User: One arginine in a loop of this target sits where the antibody's heavy and light chains meet. What surrounds it? The target is a peptidoglycan binding-like domain-containing protein from Hyphomicrobiales, and the binder is an Fv.

Target: MFKSKRLSVAPDLLKVTSAAPIARGATGPRVVLLQDLLCDLGYALPKSRKNGRWDGIFGVETDAAVRQFQQSKGLKADGMVGPRTLAMLDLAILANPMLDLIDIVSYKAVQMQDRILPPQRRGNVAW

Starting design: VH: EVQLVESGGGLIQPGGSLRLSCVVSGFTFDEYAMSWIRQAPGKGLEWVSVIAGPENTDYADSVKGRFTISRDSSQNTLYLQMNSLRAEDTAVYYCARELSNSPAWGQGTLVTVSS VL: DIQMTQSPSPLSASVGDRVTITCQASQDIQKYLNWYQQKPGKAPKLLIHDASKLQAGVPSRFSGSGSGTDFTFTISSLQPEDIATYYCQQGFDYTNTFGGGTKVEIK

Structure prediction before any mutation:
Amino acid sequence: MFKSKRLSVAPDLLKVTSAAPIARGATGPRVVLLQDLLCDLGYALPKSRKNGRWDGIFGVETDAAVRQFQQSKGLKADGMVGPRTLAMLDLAILANPMLDLIDIVSYKAVQMQDRILPPQRRGNVAW
Amino acid sequence: EVQLVESGGGLIQPGGSLRLSCVVSGFTFDEYAMSWIRQAPGKGLEWVSVIAGPENTDYADSVKGRFTISRDSSQNTLYLQMNSLRAEDTAVYYCARELSNSPAWGQGTLVTVSS
Amino acid sequence: DIQMTQSPSPLSASVGDRVTITCQASQDIQKYLNWYQQKPGKAPKLLIHDASKLQAGVPSRFSGSGSGTDFTFTISSLQPEDIATYYCQQGFDYTNTFGGGTKVEIK
Repeated sequence: MFKSKRLSVAPDLLKVTSAAPIARGATGPRVVLLQDLLCDLGYALPKSRKNGRWDGIFGVETDAAVRQFQQSKGLKADGMVGPRTLAMLDLAILANPMLDLIDIVSYKAVQMQDRILPPQRRGNVAW
Repeated sequence: EVQLVESGGGLIQPGGSLRLSCVVSGFTFDEYAMSWIRQAPGKGLEWVSVIAGPENTDYADSVKGRFTISRDSSQNTLYLQMNSLRAEDTAVYYCARELSNSPAWGQGTLVTVSS
Repeated sequence: DIQMTQSPSPLSASVGDRVTITCQASQDIQKYLNWYQQKPGKAPKLLIHDASKLQAGVPSRFSGSGSGTDFTFTISSLQPEDIATYYCQQGFDYTNTFGGGTKVEIK
């Protein structure tokens, strides 16, 4: 269970095990959450944001940011967001309360839904 | 257990069309980038296409405009629509899940384009 | 696309030999380089990711090194079961291009 409000808004999106981490190749809302958090923690992700929205694609830029975070916390810097890395991300939010204010968390939850799929592109994909 | 099973290969004449399917199990389909890779008989591996989201697709130059990657999350199935087929498209086609330390591959389906 | 140039191809060696395969990228791909083994009629099997990280269950005779544009794959003592084709693959962008492959045979 996460202690921060920020990670508690979508706990099912951040279900990981040591065997099934979030890593390079991952996509979707869980990656958007991670990219947004890493940016707020001070990691630049300029190639992962398009038209003000996160791409939700765990590429090499997101991998580098995760490895830098892991190194800063004394974790194995393998680019793999497993339970230990998530716990340290949770602690990093709690150590900076401005990142976990209820008004900011509520605003980000609304923006995350909008950031996952740009509205003009949702109808362009035949699935 | 992660499994990927390709189907839909076969013999087709040049200019024809085929749709390949890749049914997946053992993981949440929409949470990973998925790729098609092909291997012509006796030749090396060639990346063909990737899908990383509804608006995030890309193709090798050799197939761009002729092939379309897509997925149906409700059916856990990745597709490759191949149009205007040429002899040089003859290959075993693999689907793959992208994950840096644990990629997963199917066993492949053979496409033969021959007069 | 990022071009991957692999050498030698093909390669013949004796059991017990040290085998070295090189791969060169057309641009800096940092450490995002994979090595695959493929036996006839089988899908490729990942041996090494991120240039040097051995996959679980892969024998320690396999190793990888390099960064940037130049990468090396080594089998320290070739075994009969290592007869296969070996491919490098860049994982730097989603085009994931492969090298041309190196078929390793026993003399």

Reply: That is target Arg24, numbering sequentially along each chain. Heavy Ser100, light Tyr32 and light Asp50 surround it. Heavy CDR-H1 follows the same loop through Gly25 and Thr27, while the light chain reaches helical Val60, Asp63 and Arg67. All structures and outcomes here are predictions, with no measured affinity behind them. Each step is compared with the reference, the best design so far.

User: What does heavy E31R/N101D do?

Reply: It ranks far worse, with no reliable placement on the target. Heavy Glu31 in CDR-H1 forms a salt bridge with target Arg30, and heavy Asn101 in CDR-H3 rests against target Met80. Arginine facing arginine could repel, and aspartate may suit a methionine neighbour poorly, but the pair cannot separate these effects.

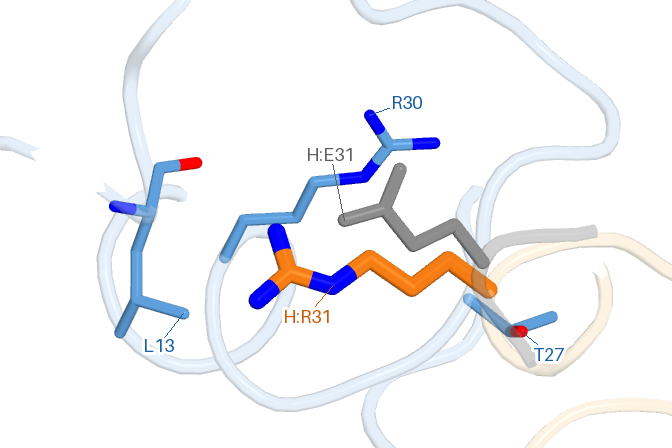
Heavy E31R is overlaid on the earlier pose near target Thr27 and Arg30, with the old side chain gray, the new one orange and target residues blue. In every panel, a dashed line is a polar contact in that particular model; only those that persist from model to model count as bonds in the text.

User: And light F92N?

Reply: It ranks about the same, so the reference stays. The CDR-L3 phenylalanine lies against target Val60, whereas asparagine only grazes it in a shifted pose. That hydrophobic contact seems dispensable.

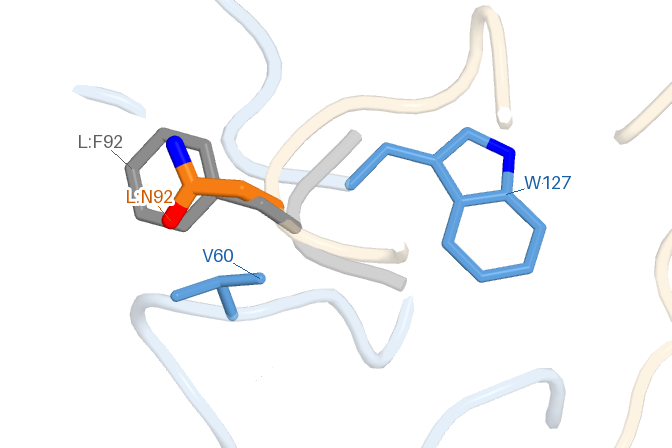
Light F92N is shown with target Val60 and Trp127.

User: How does heavy A52T/L99D fare?

Reply: This is a poorer predicted binder. Heavy Ala52 in CDR-H2 and Leu99 in CDR-H3 make nonpolar contacts with target Ile57 and Ala23, respectively. The variant binds in a different pose, with Thr52 against target Arg53 and Asp99 in a backbone hydrogen bond with target Ala126. Added polarity may disfavor the original fit, though either substitution could be responsible.

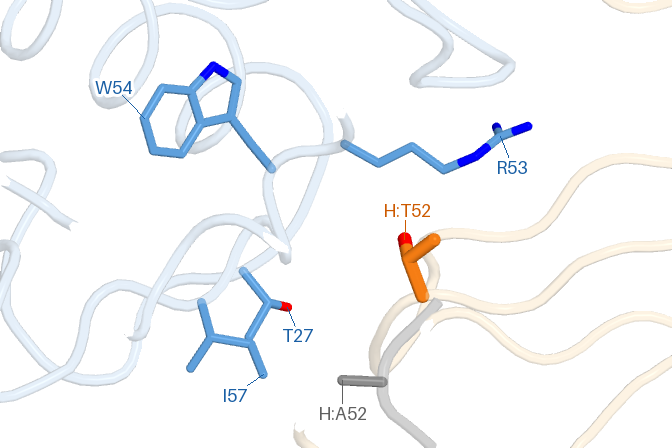
Heavy A52T is shown with target Thr27, Arg53, Trp54 and Ile57.

User: What about heavy Y32F/S100H?

Reply: It ranks much lower, and its position on the target is uncertain. In the reference, heavy Tyr32 has a backbone hydrogen bond to target Thr27, and heavy Ser100 nestles against Arg24, bonding backbone to backbone. The bulkier histidine might crowd that approach, but the lost tyrosine hydroxyl could also matter.

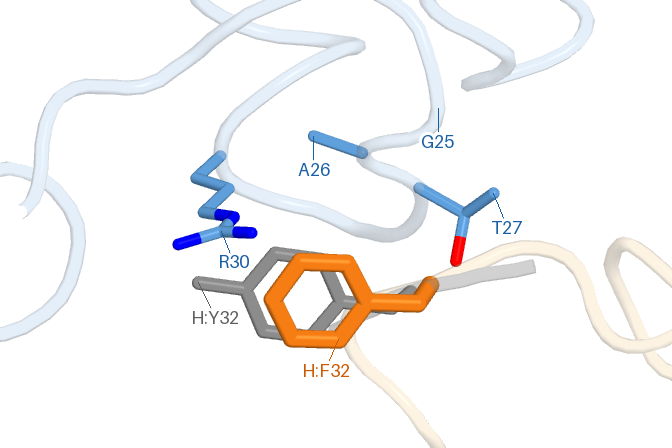
Heavy Y32F is shown with target Gly25, Ala26, Thr27 and Arg30.

User: And heavy S100T alone?

Reply: That ranks worse. The pose shifts, and threonine gives up Arg24 for a faint contact with target Asn124. Heavy Glu98 gains target Trp127, but heavy Tyr32, Leu99 and Asn101 lose Thr27, Ala23 and Met80. I infer that even an extra methyl group is hard to fit here.

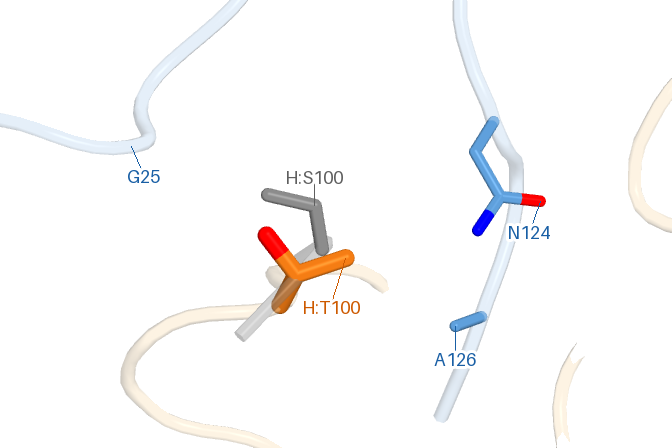
Heavy S100T is shown with target Gly25, Asn124 and Ala126, the old binder overlaid on the new pose.

User: What happens with heavy A33Q/S100K?

Reply: The result is a far poorer predicted binder, without a dependable pose. Heavy Ala33 in CDR-H1 normally bonds backbone to backbone with target Gly25. Lysine at 100 would bring bulk and positive charge beside Arg24, which fits the crowding idea, although glutamine's share is unknown.

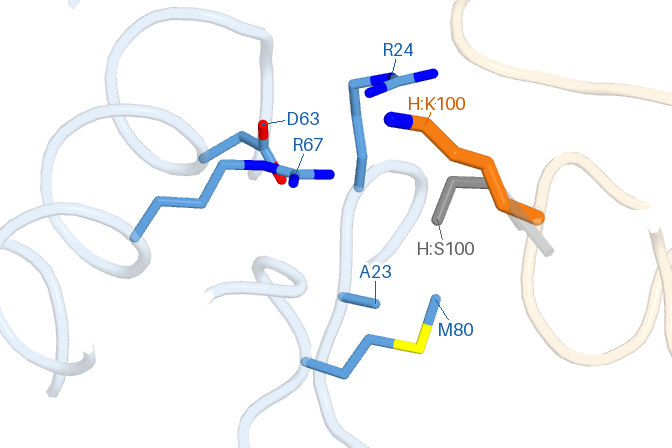
Heavy S100K is overlaid on the earlier pose near target Ala23, Arg24, Asp63, Arg67 and Met80.

User: How about light Y94D?

Reply: It ranks lower. The CDR-L3 tyrosine leans on target Ile57, while aspartate only brushes target Arg121. The pose moves, and heavy Tyr32 loses its bond to Thr27. An acid here may favor a less suitable orientation.

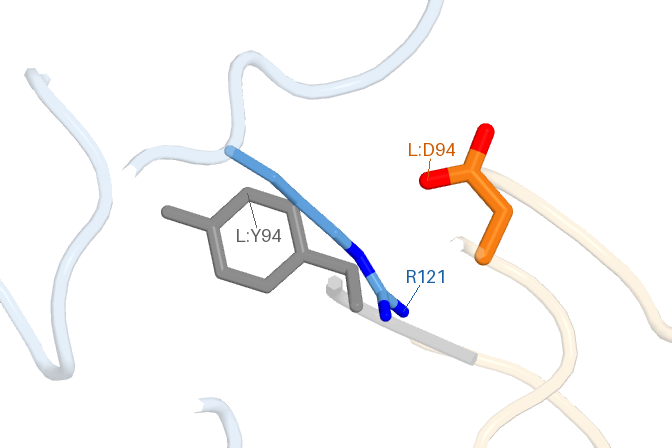
Light Y94D is shown with target Arg121, the old binder overlaid on the new pose.

User: And light F92V?

Reply: The ranking is essentially unchanged, and the starting design remains the reference. Valine trades the ring's packing against Val60 for glancing contacts with target Val60 and Trp127. As with asparagine, losing the ring appears to cost little.

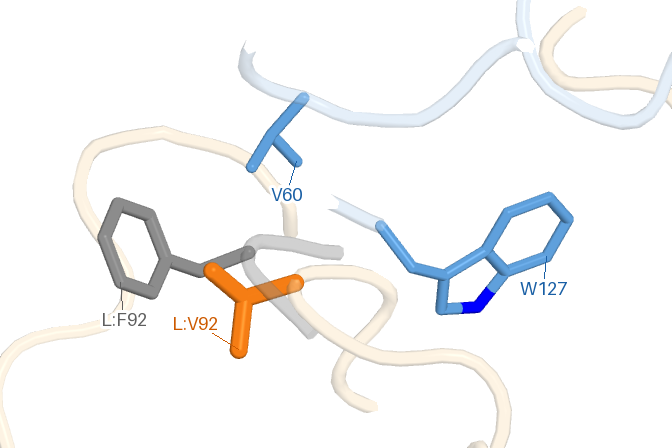
Light F92V is shown with target Val60 and Trp127.

User: What comes of heavy A33E with light K31I?

Reply: This ranks better and becomes the reference. Heavy Glu33 keeps the backbone bond to Gly25 and now also fits against that residue. Light position 31, in CDR-L1, has no lasting target contact as lysine or isoleucine. Both substitutions make the binder more negative, which might suit an arginine-rich site, but neither can be credited alone.

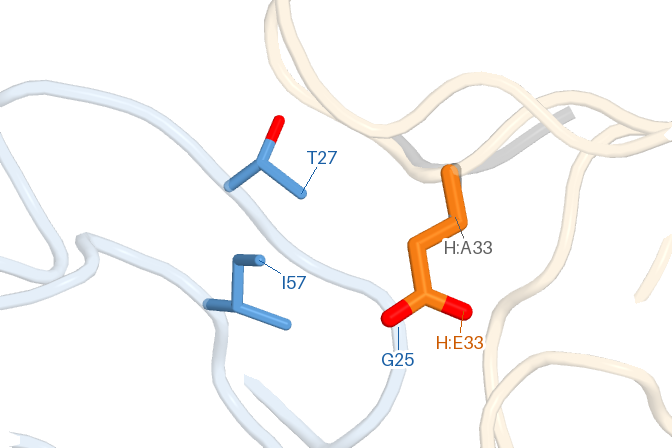
Heavy A33E is shown with target Gly25, Thr27 and Ile57.

User: What does heavy N56L do?

Reply: It ranks far lower, and no trustworthy pose emerges. The CDR-H2 asparagine lies against Ile57, so leucine might seem a natural partner, and the contacts do not explain the drop. Perhaps asparagine supports the loop's shape.

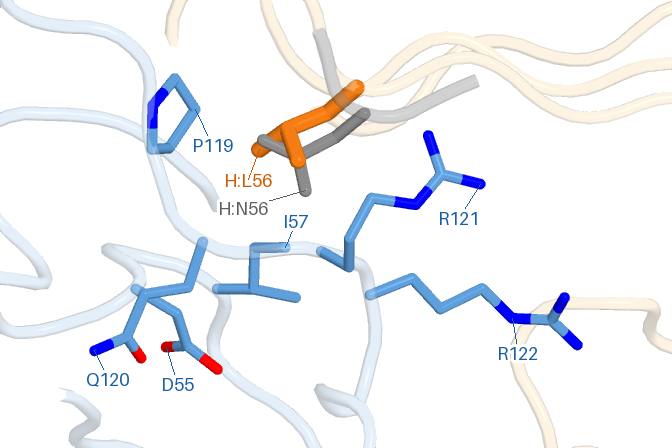
Heavy N56L is overlaid on the earlier pose near target Asp55, Ile57 and Pro119 to Arg122.

User: And heavy L99P?

Reply: It is a much poorer predicted binder. Leucine's contact with Ala23 gives way to slight contacts with Arg24 and Gly25 in a shifted pose. Neighbouring heavy Ser100 loses both its packing and its backbone bond with Arg24. Proline restricts the backbone and probably distorts this stretch of CDR-H3.

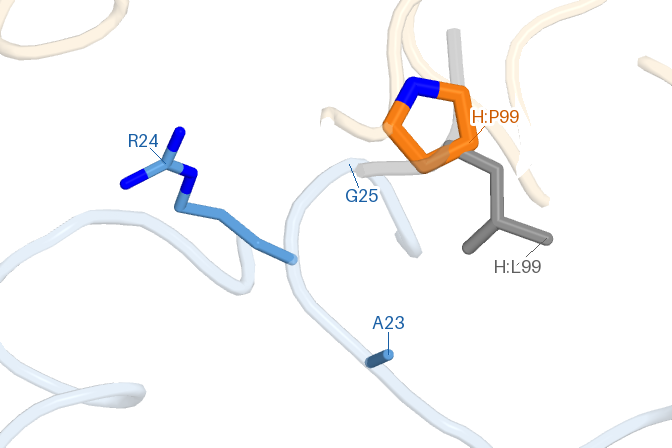
Heavy L99P is shown with target Ala23, Arg24 and Gly25.

User: How does light Y32F compare?

Reply: It ranks far worse. The CDR-L1 ring still sits against Arg24, Val60 and Asp63, but the hydrogen bond to Asp63 disappears. Since only a hydroxyl is removed, that bond looks important, perhaps because it satisfies a partly covered carboxylate.

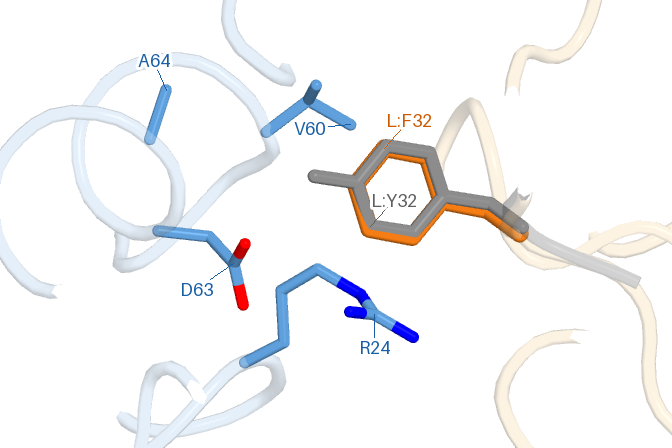
Light Y32F is shown with target Arg24, Val60, Asp63 and Ala64.

User: What about light Y94R?

Reply: It ranks higher and is carried forward as the reference. Light Tyr94 by now rests on target Arg122, whereas arginine finds no persistent partner. Heavy Glu33 also loses its packing against Gly25, and heavy Asn56 leaves Ile57. These contacts do not account for the gain.

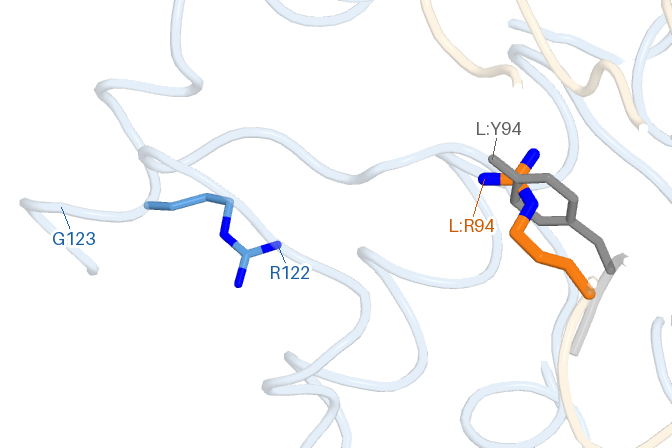
Light Y94R is shown with target Arg122 and Gly123.

User: And light Y32Q?

Reply: That ranks much worse. Glutamine keeps a hydrogen bond to Asp63 but lacks the ring's packing against Arg24, Val60 and Asp63. Light Asp50 in CDR-L2 also loses its salt bridge with Arg24. Taken with phenylalanine, this suggests that the position needs both ring and hydroxyl.

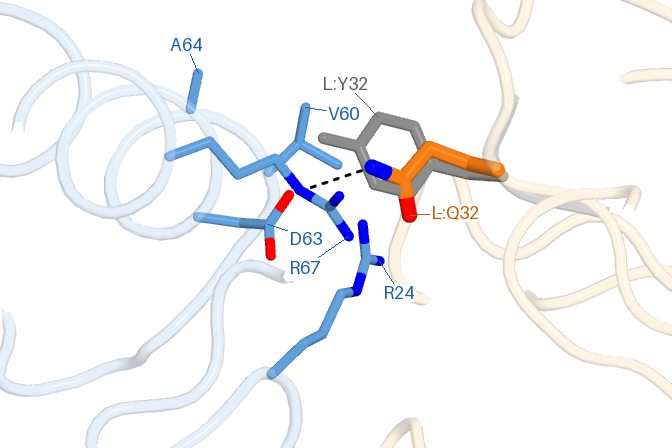
Light Y32Q is shown with target Arg24, Val60, Asp63, Ala64 and Arg67.

User: Which design is best overall, and what does this target want?

Reply: The best carries heavy A33E and light K31I/Y94R. It is a far better predicted binder than the start, with a confidently modelled interface.

Final design: VH: EVQLVESGGGLIQPGGSLRLSCVVSGFTFDEYEMSWIRQAPGKGLEWVSVIAGPENTDYADSVKGRFTISRDSSQNTLYLQMNSLRAEDTAVYYCARELSNSPAWGQGTLVTVSS VL: DIQMTQSPSPLSASVGDRVTITCQASQDIQIYLNWYQQKPGKAPKLLIHDASKLQAGVPSRFSGSGSGTDFTFTISSLQPEDIATYYCQQGFDRTNTFGGGTKVEIK

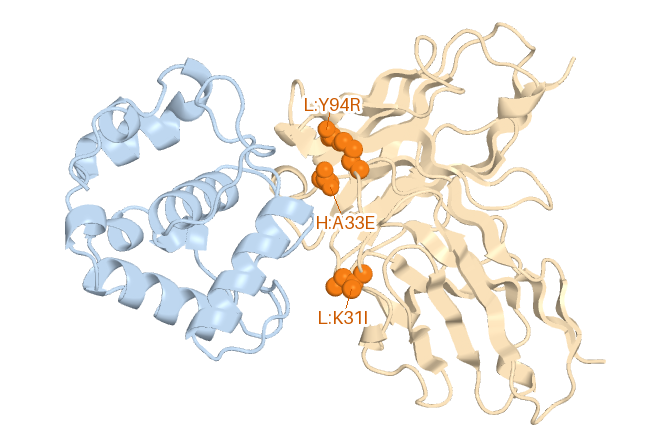
The final complex shows the target in pale blue, the binder in pale orange and the changed side chains as orange spheres.

The predictions favor enclosing target Arg24 with a small serine at heavy 100 and a tyrosine at light 32 that also bonds to Asp63. Light Asp50, never substituted, pairs with Arg24 and Arg67. CDR-H1 holds Gly25 and Thr27 through backbone bonds, with heavy Glu31 facing Arg30. Heavy Ala52, Leu99 and Asn101 cover Ile57, Ala23 and Met80, though evidence for heavy 31, 52 and 101 comes only from paired substitutions.

Heavy Glu33 and light Ile31 are favored together, as is arginine at light 94, while light 92 tolerates smaller side chains. The predictions argue against enlarging heavy Ser100, placing proline at heavy 99, leucine at heavy 56 or aspartate at light 94, and removing either the ring or the hydroxyl of light Tyr32.